Designing a minibinder for a BadM/Rrf2 family regulator

The target is a transcriptional regulator of the BadM/Rrf2 family from the PVC group of bacteria, and the sequence used here may be just one domain of it.

Target sequence: MFKYGKTAQNAISAMSYLAKVYDGGETKISSKEIAEERQLPQTLVAKLLVTLSQAGLVDGARGPNGGYWLAKAPKDIVLYDIVRLFEKGGSGAMCPFGPDWCGNGEPCPLHDQLVELDGNLMSFLERTSLAVFEIGSQAEAGSGDSACYI

Starting minibinder, 78 residues: NPPRLSRAEFRATIAAIQRLLDAGNFDEAFDLLFRFLDLLDEEEEQEEEGEEEEEEEEMLEEAEELAFELFSRLREHQ

A model of the two together, with the target as the first chain:
């Protein structure tokens, strides 16, 4: 089964907290606060945020009120923007026979199903933005009975 | 177990990152900063006393201050 790795999962987790508290970059969030809120080691969080900043997804400022913030609004950052920084395998990584096997000109029975599954994952990653983590987006009850949340 | 970073090694690394930033070698500064953070992350397993944890927090704070300067420089460069 495909999945993005632990590093990408941890990066999404850290980014989700920055999205949750996003206010246009006015509030800077320390790596310590992110680590505490997402139960990650602080040094790991700092490593992830450095990579995310290199990609233009995170900013930071020094000083007593310094810290990190999202460089773009949560709605403008999709999960794939994060995943692709830590996962190089793309669709080829899911093939049980490796990318070169299908190059013999005859597709295996699994190829079409794995391509479809990978396409569904890619569609999800490309359409799902960090806006889903903003506080306002989670405050209302879901459809149906009043206890349901989204 | 590999030895912990000494304060001298820490200071030398911070100075090296700062020199790379001053020279405009942002990719190299980024790589050295990341490797330094990676070393700090590895030392977490050897941490057993509060004084060692406090020293690691100081090192992390200084590394993050350099990261923030790097972020600012990269933004201006682009």
């Amino acid at each position: 089964m495909f999945k993005y790795g632990k590093t990408a999962q941890n990066a999404i987790s850290a980014m989700s907290y920055l999205a949750k508290v996003y206010d246009g970059g006015e509030t800077k969030i320390s790596s310590k606060e992110i680590a505490e809120e997402r139960q990650l080691p602080q040094t790991l969080v700092a490593k992830l945020l450095v990579t995310l900043s290199q990609a233009g997804l995170v900013d930071g400022a020094r000083g007593p009120n310094g810290g990190y913030w999202l460089a773009k609004a949560p709605k403008d950052i999709v999960l794939y923007d994060i995943v692709r920084l830590f996962e190089k395998g793309g669709s080829g990584a899911m093939c049980p026979f490796g990318p070169d096997w299908c190059g013999n000109g005859e597709p295996c029975p699994l190829h079409d199903q794995l391509v479809e599954l990978d396409g569904n994952l890619m569609s999800f990653l490309e359409r799902t933005s960090l806006a889903v983590f903003e506080i306002g987006s989670q405050a209302e009850a879901g459809s149906g009975d009043s206890a349901c949340y989204i | 177990n590999p030895p912990r970073l000494s304060r001298a090694e820490f200071r030398a690394t911070i100075a090296a990152i700062q020199r790379l930033l001053d020279a405009g070698n942002f990719d190299e500064a980024f790589d050295l900063l990341f490797r330094f953070l990676d070393l700090l992350d590895e030392e977490e397993e050897q941490e057993e006393e509060g004084e060692e944890e406090e020293e690691e927090e100081e090192m992390l704070e200084e590394a993050e201050e350099l990261a923030f300067e790097l972020f600012s420089r990269l933004r201006e460069h682009q």

The site on the target has a helical stretch, which presents Gln42, Thr43, Leu44, Ala46, Lys47, Val50, Ser53 and Gln54. Beside it lies a patch of strand and loop, with Asp59 through Arg62, Gly67 and Tyr68, and Ser31 sits nearby. The binder meets this surface with its second and third helices. Each round makes one or two swaps in the working design, meaning the best design so far, and is judged against it. All the structures and binding effects here come from computation, not from measurement.

Q: Does swapping the binder's Leu37 to Met improve recognition of the target?

A: No, predicted recognition worsens. Leu37, on the second helix, rests against the target's Ala46 and Lys47, and with Met the binder cannot be placed reliably. Met is also hydrophobic, but its flexible, unbranched chain may fill this space less well. Leu37 stays.

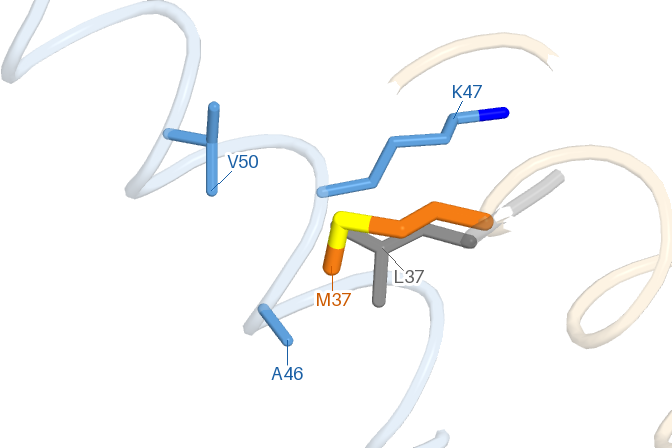
Binder Leu37 to Met, with the old side chain in gray, the new one in orange, and the target's Ala46, Lys47 and Val50 in blue. Throughout, dashed lines are the polar contacts of just the one model drawn; only those that persist from model to model count as bonds in the text.

Q: Is Leu60 to Phe, on the binder's third helix, likely to strengthen binding?

A: No, it is predicted to weaken it. Leu60 lies against the target's Gln42, and the variant yields no trustworthy model of the complex. The larger ring may be hard to accommodate in this version of the binder, and the swap is dropped.

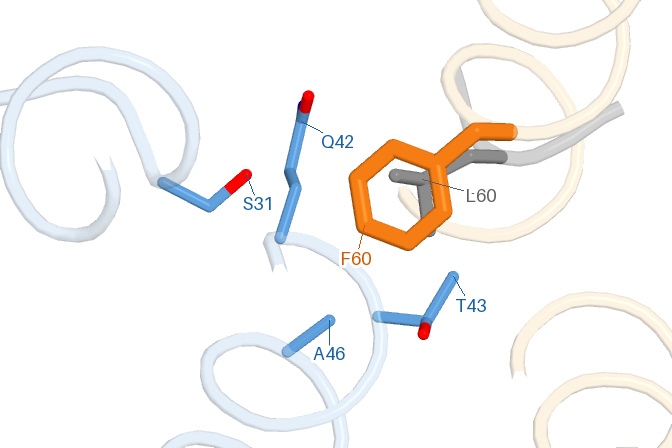
Binder Leu60 to Phe, with the target's Ser31, Gln42, Thr43 and Ala46.

Q: True or false: swapping the binder's Leu37 to Phe would give a variant that outperforms the working design.

A: False, it is predicted to underperform. Where Leu meets the target's Ala46 and Lys47, Phe leaves the bound arrangement uncertain. Since both a flexible chain and a rigid ring fall short, shape seems to matter here as well as hydrophobicity. Leu37 remains.

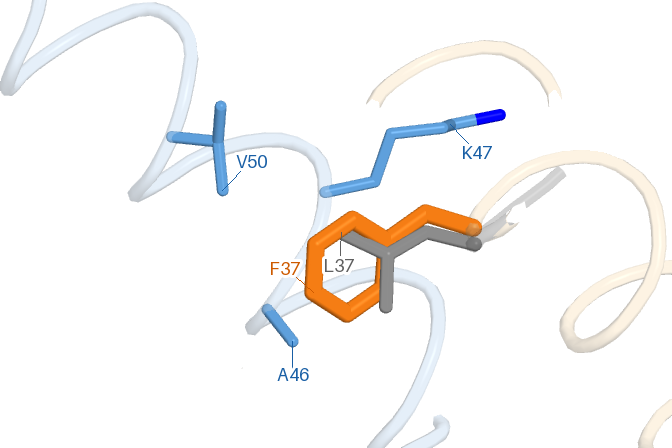
Binder Leu37 to Phe, beside the target's Ala46, Lys47 and Val50.

Q: How would you characterise the impact on the bound state of two binder swaps together, Leu37 to Phe and Leu70 to Phe?

A: The modelled bound state is destabilised. Leu70, on the third helix, has no lasting contact with the target, and the double variant has no dependable placement. Phe37 is unfavorable alone and could account for the loss, so the effect of Phe70 is unknown. Neither is kept.

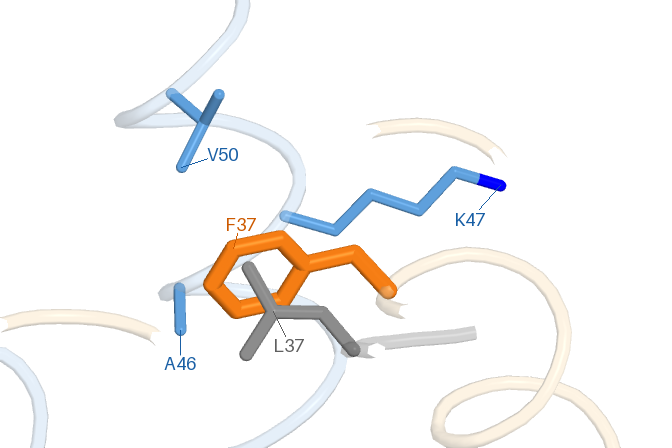
Binder Leu37 to Phe in the double swap, with the target's Ala46, Lys47 and Val50.

Q: Is the binder swap Glu69 to Asp likely to be harmful to binding?

A: No, it is expected to be neutral. Glu69, on the third helix, forms a salt bridge with the target's Arg62. Asp has the same charge but is one carbon shorter and only grazes the arginine. The tie suggests that this particular bridge contributes little. The working design keeps Glu69.

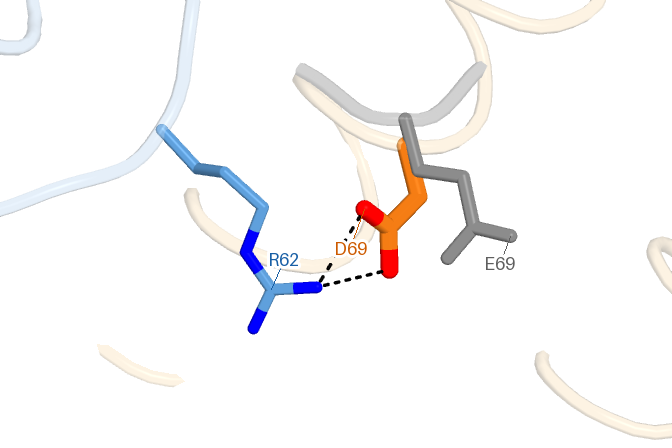
Binder Glu69 to Asp, near the target's Arg62.

Q: Does binding survive the binder swap Glu65 to Asp intact?

A: Yes, predicted binding is intact. Glu65, one helical turn from Glu69, leans on the target's Arg62. Asp keeps that contact and forms a salt bridge with it, while the binder's Glu69 loses its own. One bridge apparently substitutes for the other, and the swap is not adopted in this round.

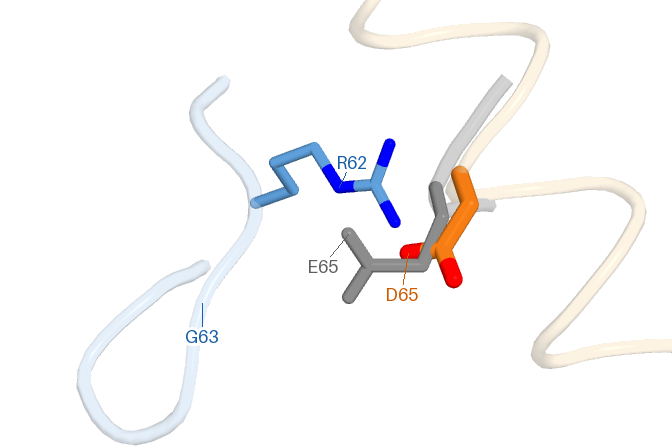
Binder Glu65 to Asp, with the target's Arg62 and Gly63.

Q: Does Glu65 to Leu give the binder improved recognition of the target?

A: No, recognition is computed to worsen, and no convincing complex emerges. Leu puts a hydrophobic group where an acid lay against the target's positively charged Arg62. Since Asp is tolerated, this position probably prefers a negative or at least polar side chain. Leu is set aside.

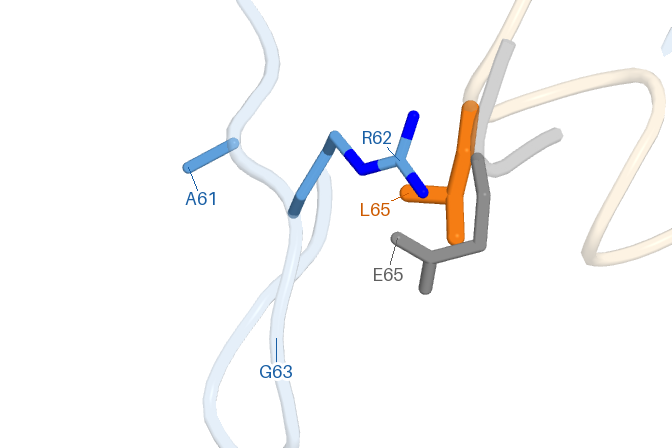
Binder Glu65 to Leu, with the target's Ala61, Arg62 and Gly63.

Q: Is Phe34 to Met, on the binder's second helix, likely to strengthen binding?

A: Yes, stronger binding is predicted. Phe34 presses against the target's Lys47, whereas Met settles against its Val50. A flexible hydrophobic chain may fit that small nonpolar surface more readily than a rigid ring. Met34 enters the working design.

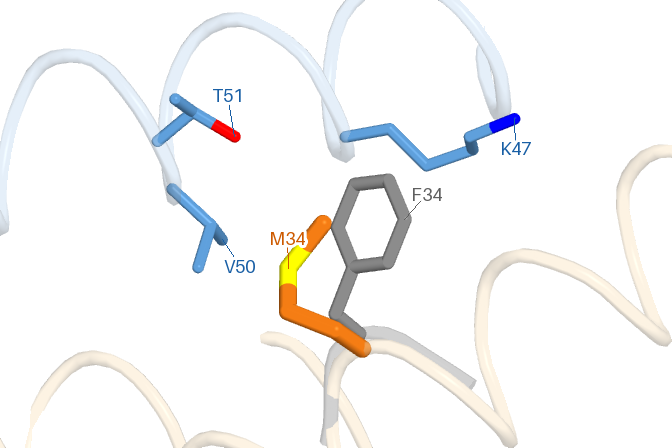
Binder Phe34 to Met, with the target's Lys47, Val50 and Thr51.

Q: True or false: with Met34 in place, the binder's Glu65 to Asp variant would outperform the working design.

A: False, the two are predicted to tie. In this background Glu65 both touches the target's Arg62 and forms a salt bridge with it. Asp keeps the touch without the bridge, while the binder's Phe71 picks up contact with the target's Gln54. These shifts may offset each other, and the working design is unchanged.

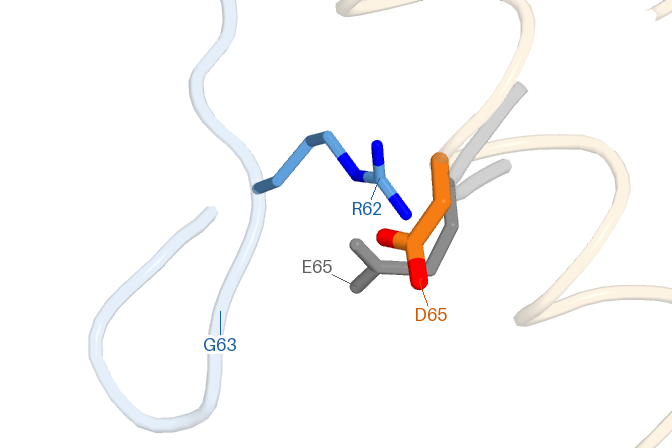
Binder Glu65 to Asp, beside the target's Arg62 and Gly63.

Q: How would you characterise the impact of the binder swap Asp41 to Leu on the bound state?

A: The modelled bound state is greatly stabilised. Asp41, on the second helix, contacts the target's Thr43 and Lys47 and forms a salt bridge with the lysine. Leu gives up that bridge and nestles against the target's Thr43 and Leu44. Elsewhere, binder Asp38 gains contact with target Lys47, and binder Leu37 loses contact with target Val50.

A likely reading is that covering the nonpolar surface of the target's Leu44 and Thr43 is worth more than the charge pair, especially with another acid still beside the lysine. Leu41 is carried forward.

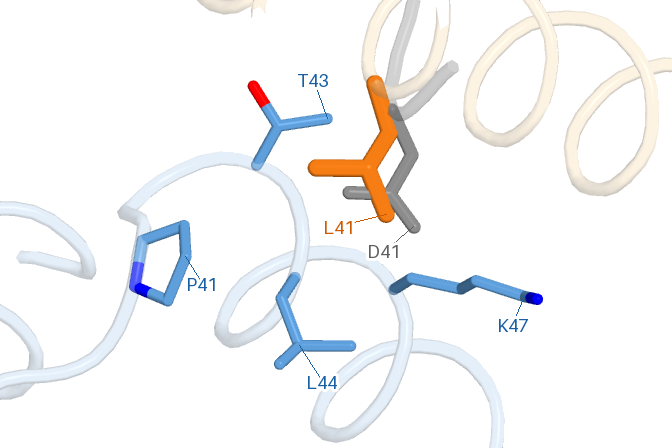
Binder Asp41 to Leu, with the target's Pro41, Thr43, Leu44 and Lys47.

Q: Is the binder swap Leu37 to Asn likely to be harmful to binding?

A: Yes, it is predicted to be very harmful. Leu37 now rests on the target's Lys47, and with Asn the binder finds no reliable position. Asn is close to Leu in size but polar, so it is probably a poor partner for the hydrocarbon stem of the lysine. Leu37 is retained.

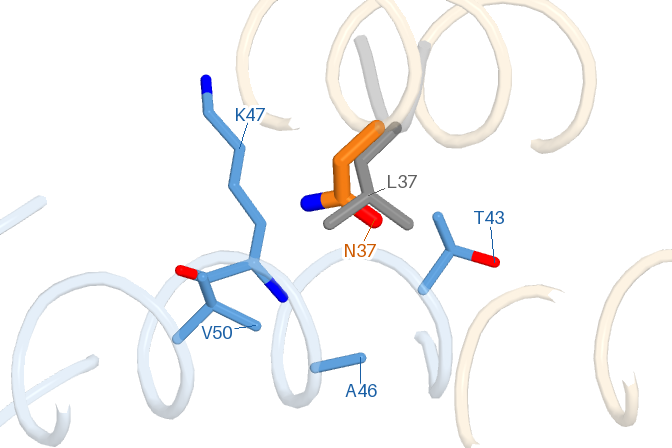
Binder Leu37 to Asn, overlaid on the earlier design's pose, with the target's Thr43, Ala46, Lys47 and Val50.

Q: Does binding survive the binder swap Glu64 to Tyr intact?

A: No, predicted binding weakens sharply. Glu64, on the third helix, hydrogen bonds to the target's Ser31 and Tyr68 and fits against Ala46 and the Tyr68 ring. The variant cannot be modelled on the target with confidence. A carboxylate can accept hydrogen bonds from both hydroxyls, an arrangement that a bulky phenol probably cannot reproduce. Glu64 stays.

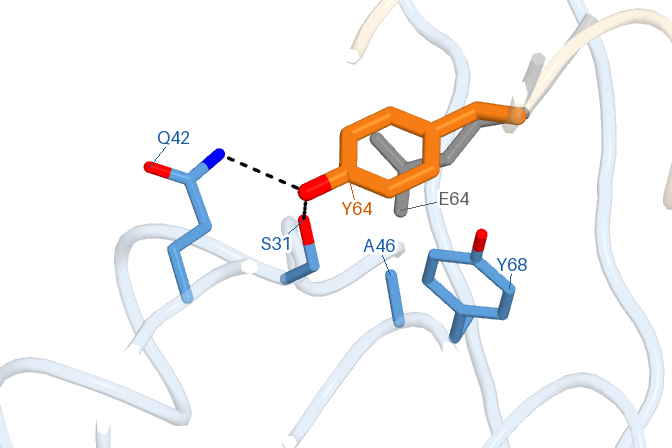
Binder Glu64 to Tyr, with the target's Ser31, Gln42, Ala46 and Tyr68.

Q: Do the binder swaps Glu65 to Asp and Phe71 to Met together improve recognition of the target?

A: Yes, predicted recognition improves. Asp65 only brushes the target's Arg62, which Glu65 lay against. Further along the third helix, Phe71 contacts the target's Val50, Ser53 and Gly60. Met leaves Val50, keeps the others and reaches Asp59 and Tyr68.

Asp65 alone is neutral in earlier backgrounds, which hints that Met71 helps by following the strand surface more closely. Met71 is not tested alone, however, so the gain belongs to the pair. Both join the working design.

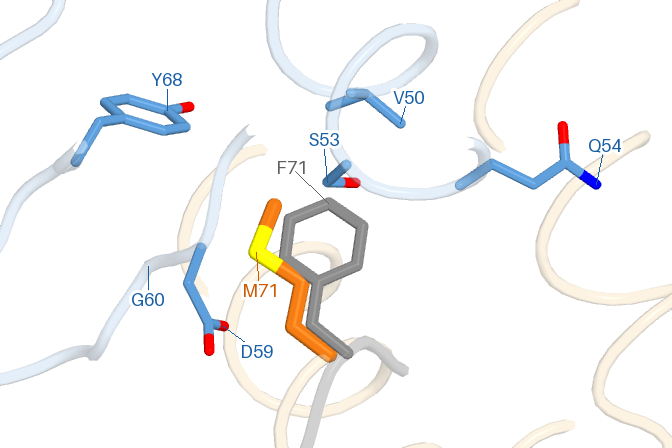
Binder Phe71 to Met, with the target's Val50, Ser53, Gln54, Asp59, Gly60 and Tyr68.

Q: Is Glu44 to Gln, on the binder's second helix, likely to strengthen binding?

A: No, the predicted effect is neutral. Glu and Gln both hydrogen bond to the target's Thr43, so the contact seems to need no charge. Glu44 remains.

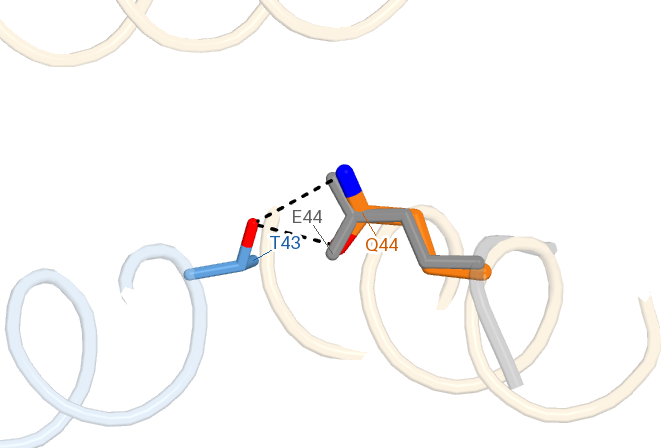
Binder Glu44 to Gln, beside the target's Thr43.

Q: True or false: a binder with both Glu44 to Gln and Leu60 to Phe would outperform the working design.

A: False, they tie in the prediction. Gln44 keeps the hydrogen bond to the target's Thr43, and Phe60 adds the target's Ala46 to the Gln42 and Thr43 contacts that Leu makes. Binder Leu33 and Met71 gain contact with target Val50, but binder Glu64 slips off target Ala46, and Met71 off target Asp59.

Gains and losses may cancel. Phe60 is unfavorable in the starting design, so its effect appears to depend on its surroundings. Neither swap is kept.

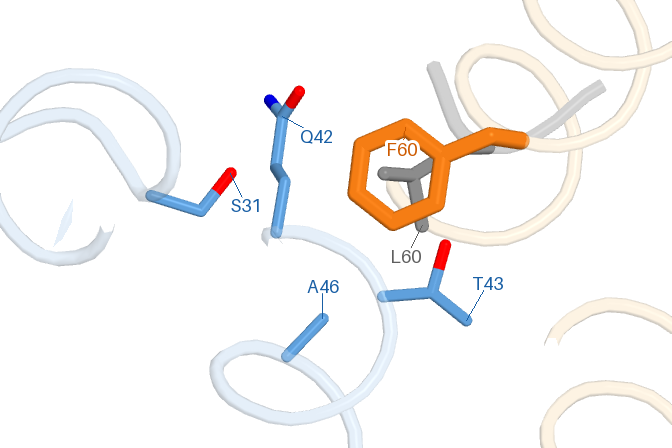
Binder Leu60 to Phe in the double swap, with the target's Ser31, Gln42, Thr43 and Ala46.

Q: How would you characterise the impact of the binder swap Leu74 to His on the bound state?

A: Its computed stability is essentially unaltered. Neither side chain at this third-helix position holds a contact with the target, which probably explains the tolerance. Binder Glu44 and Met71 gain contact with the target's Thr43 and Val50 respectively, without evident benefit. Leu74 stays.

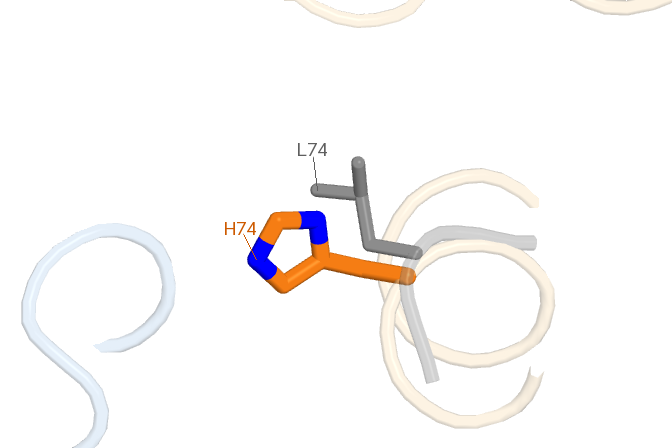
Binder Leu74 to His, with no target residue near enough to be drawn.

The best design overall carries Phe34 to Met, Asp41 to Leu, Glu65 to Asp and Phe71 to Met. It is predicted to bind far better than the starting design, and its interface is modelled with confidence.

Final sequence: NPPRLSRAEFRATIAAIQRLLDAGNFDEAFDLLMRFLDLLLEEEEQEEEGEEEEEEEEMLEEAEDLAFELMSRLREHQ

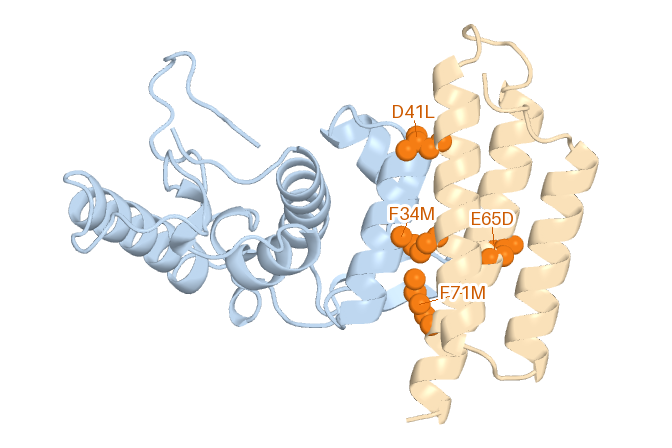
The whole final complex, with the target in pale blue, the binder in pale orange, and the side chains that differ from the start as orange spheres.

Along the target's helix, the predictions favor hydrophobic side chains of well-matched shape: binder Leu41 against target Thr43 and Leu44, Met34 against Val50 and Lys47, and Leu37 against Lys47. Polar partners accompany them, with binder Asp38 pairing with target Lys47, and Glu or Gln at binder position 44 hydrogen bonding to target Thr43. Binder Leu60 covers the target's Gln42 and Thr43.

On the other side of the site, they favor binder Glu64 for the hydroxyls of the target's Ser31 and Tyr68, and Met71 along the strand together with Asp65 near the target's Arg62. Binder Phe30 on target Val50 and Gln54, Phe68 across the strand and loop, and Arg75 paired with target Asp59 also form part of the modelled interface, though no swap tests them.

The predictions disfavor Met, Phe and especially Asn at binder position 37, Tyr at 64 and Leu at 65, and show no benefit from Phe at 60. They also caution against prizing every salt bridge, since the round with the largest predicted gain trades one for a hydrophobic contact.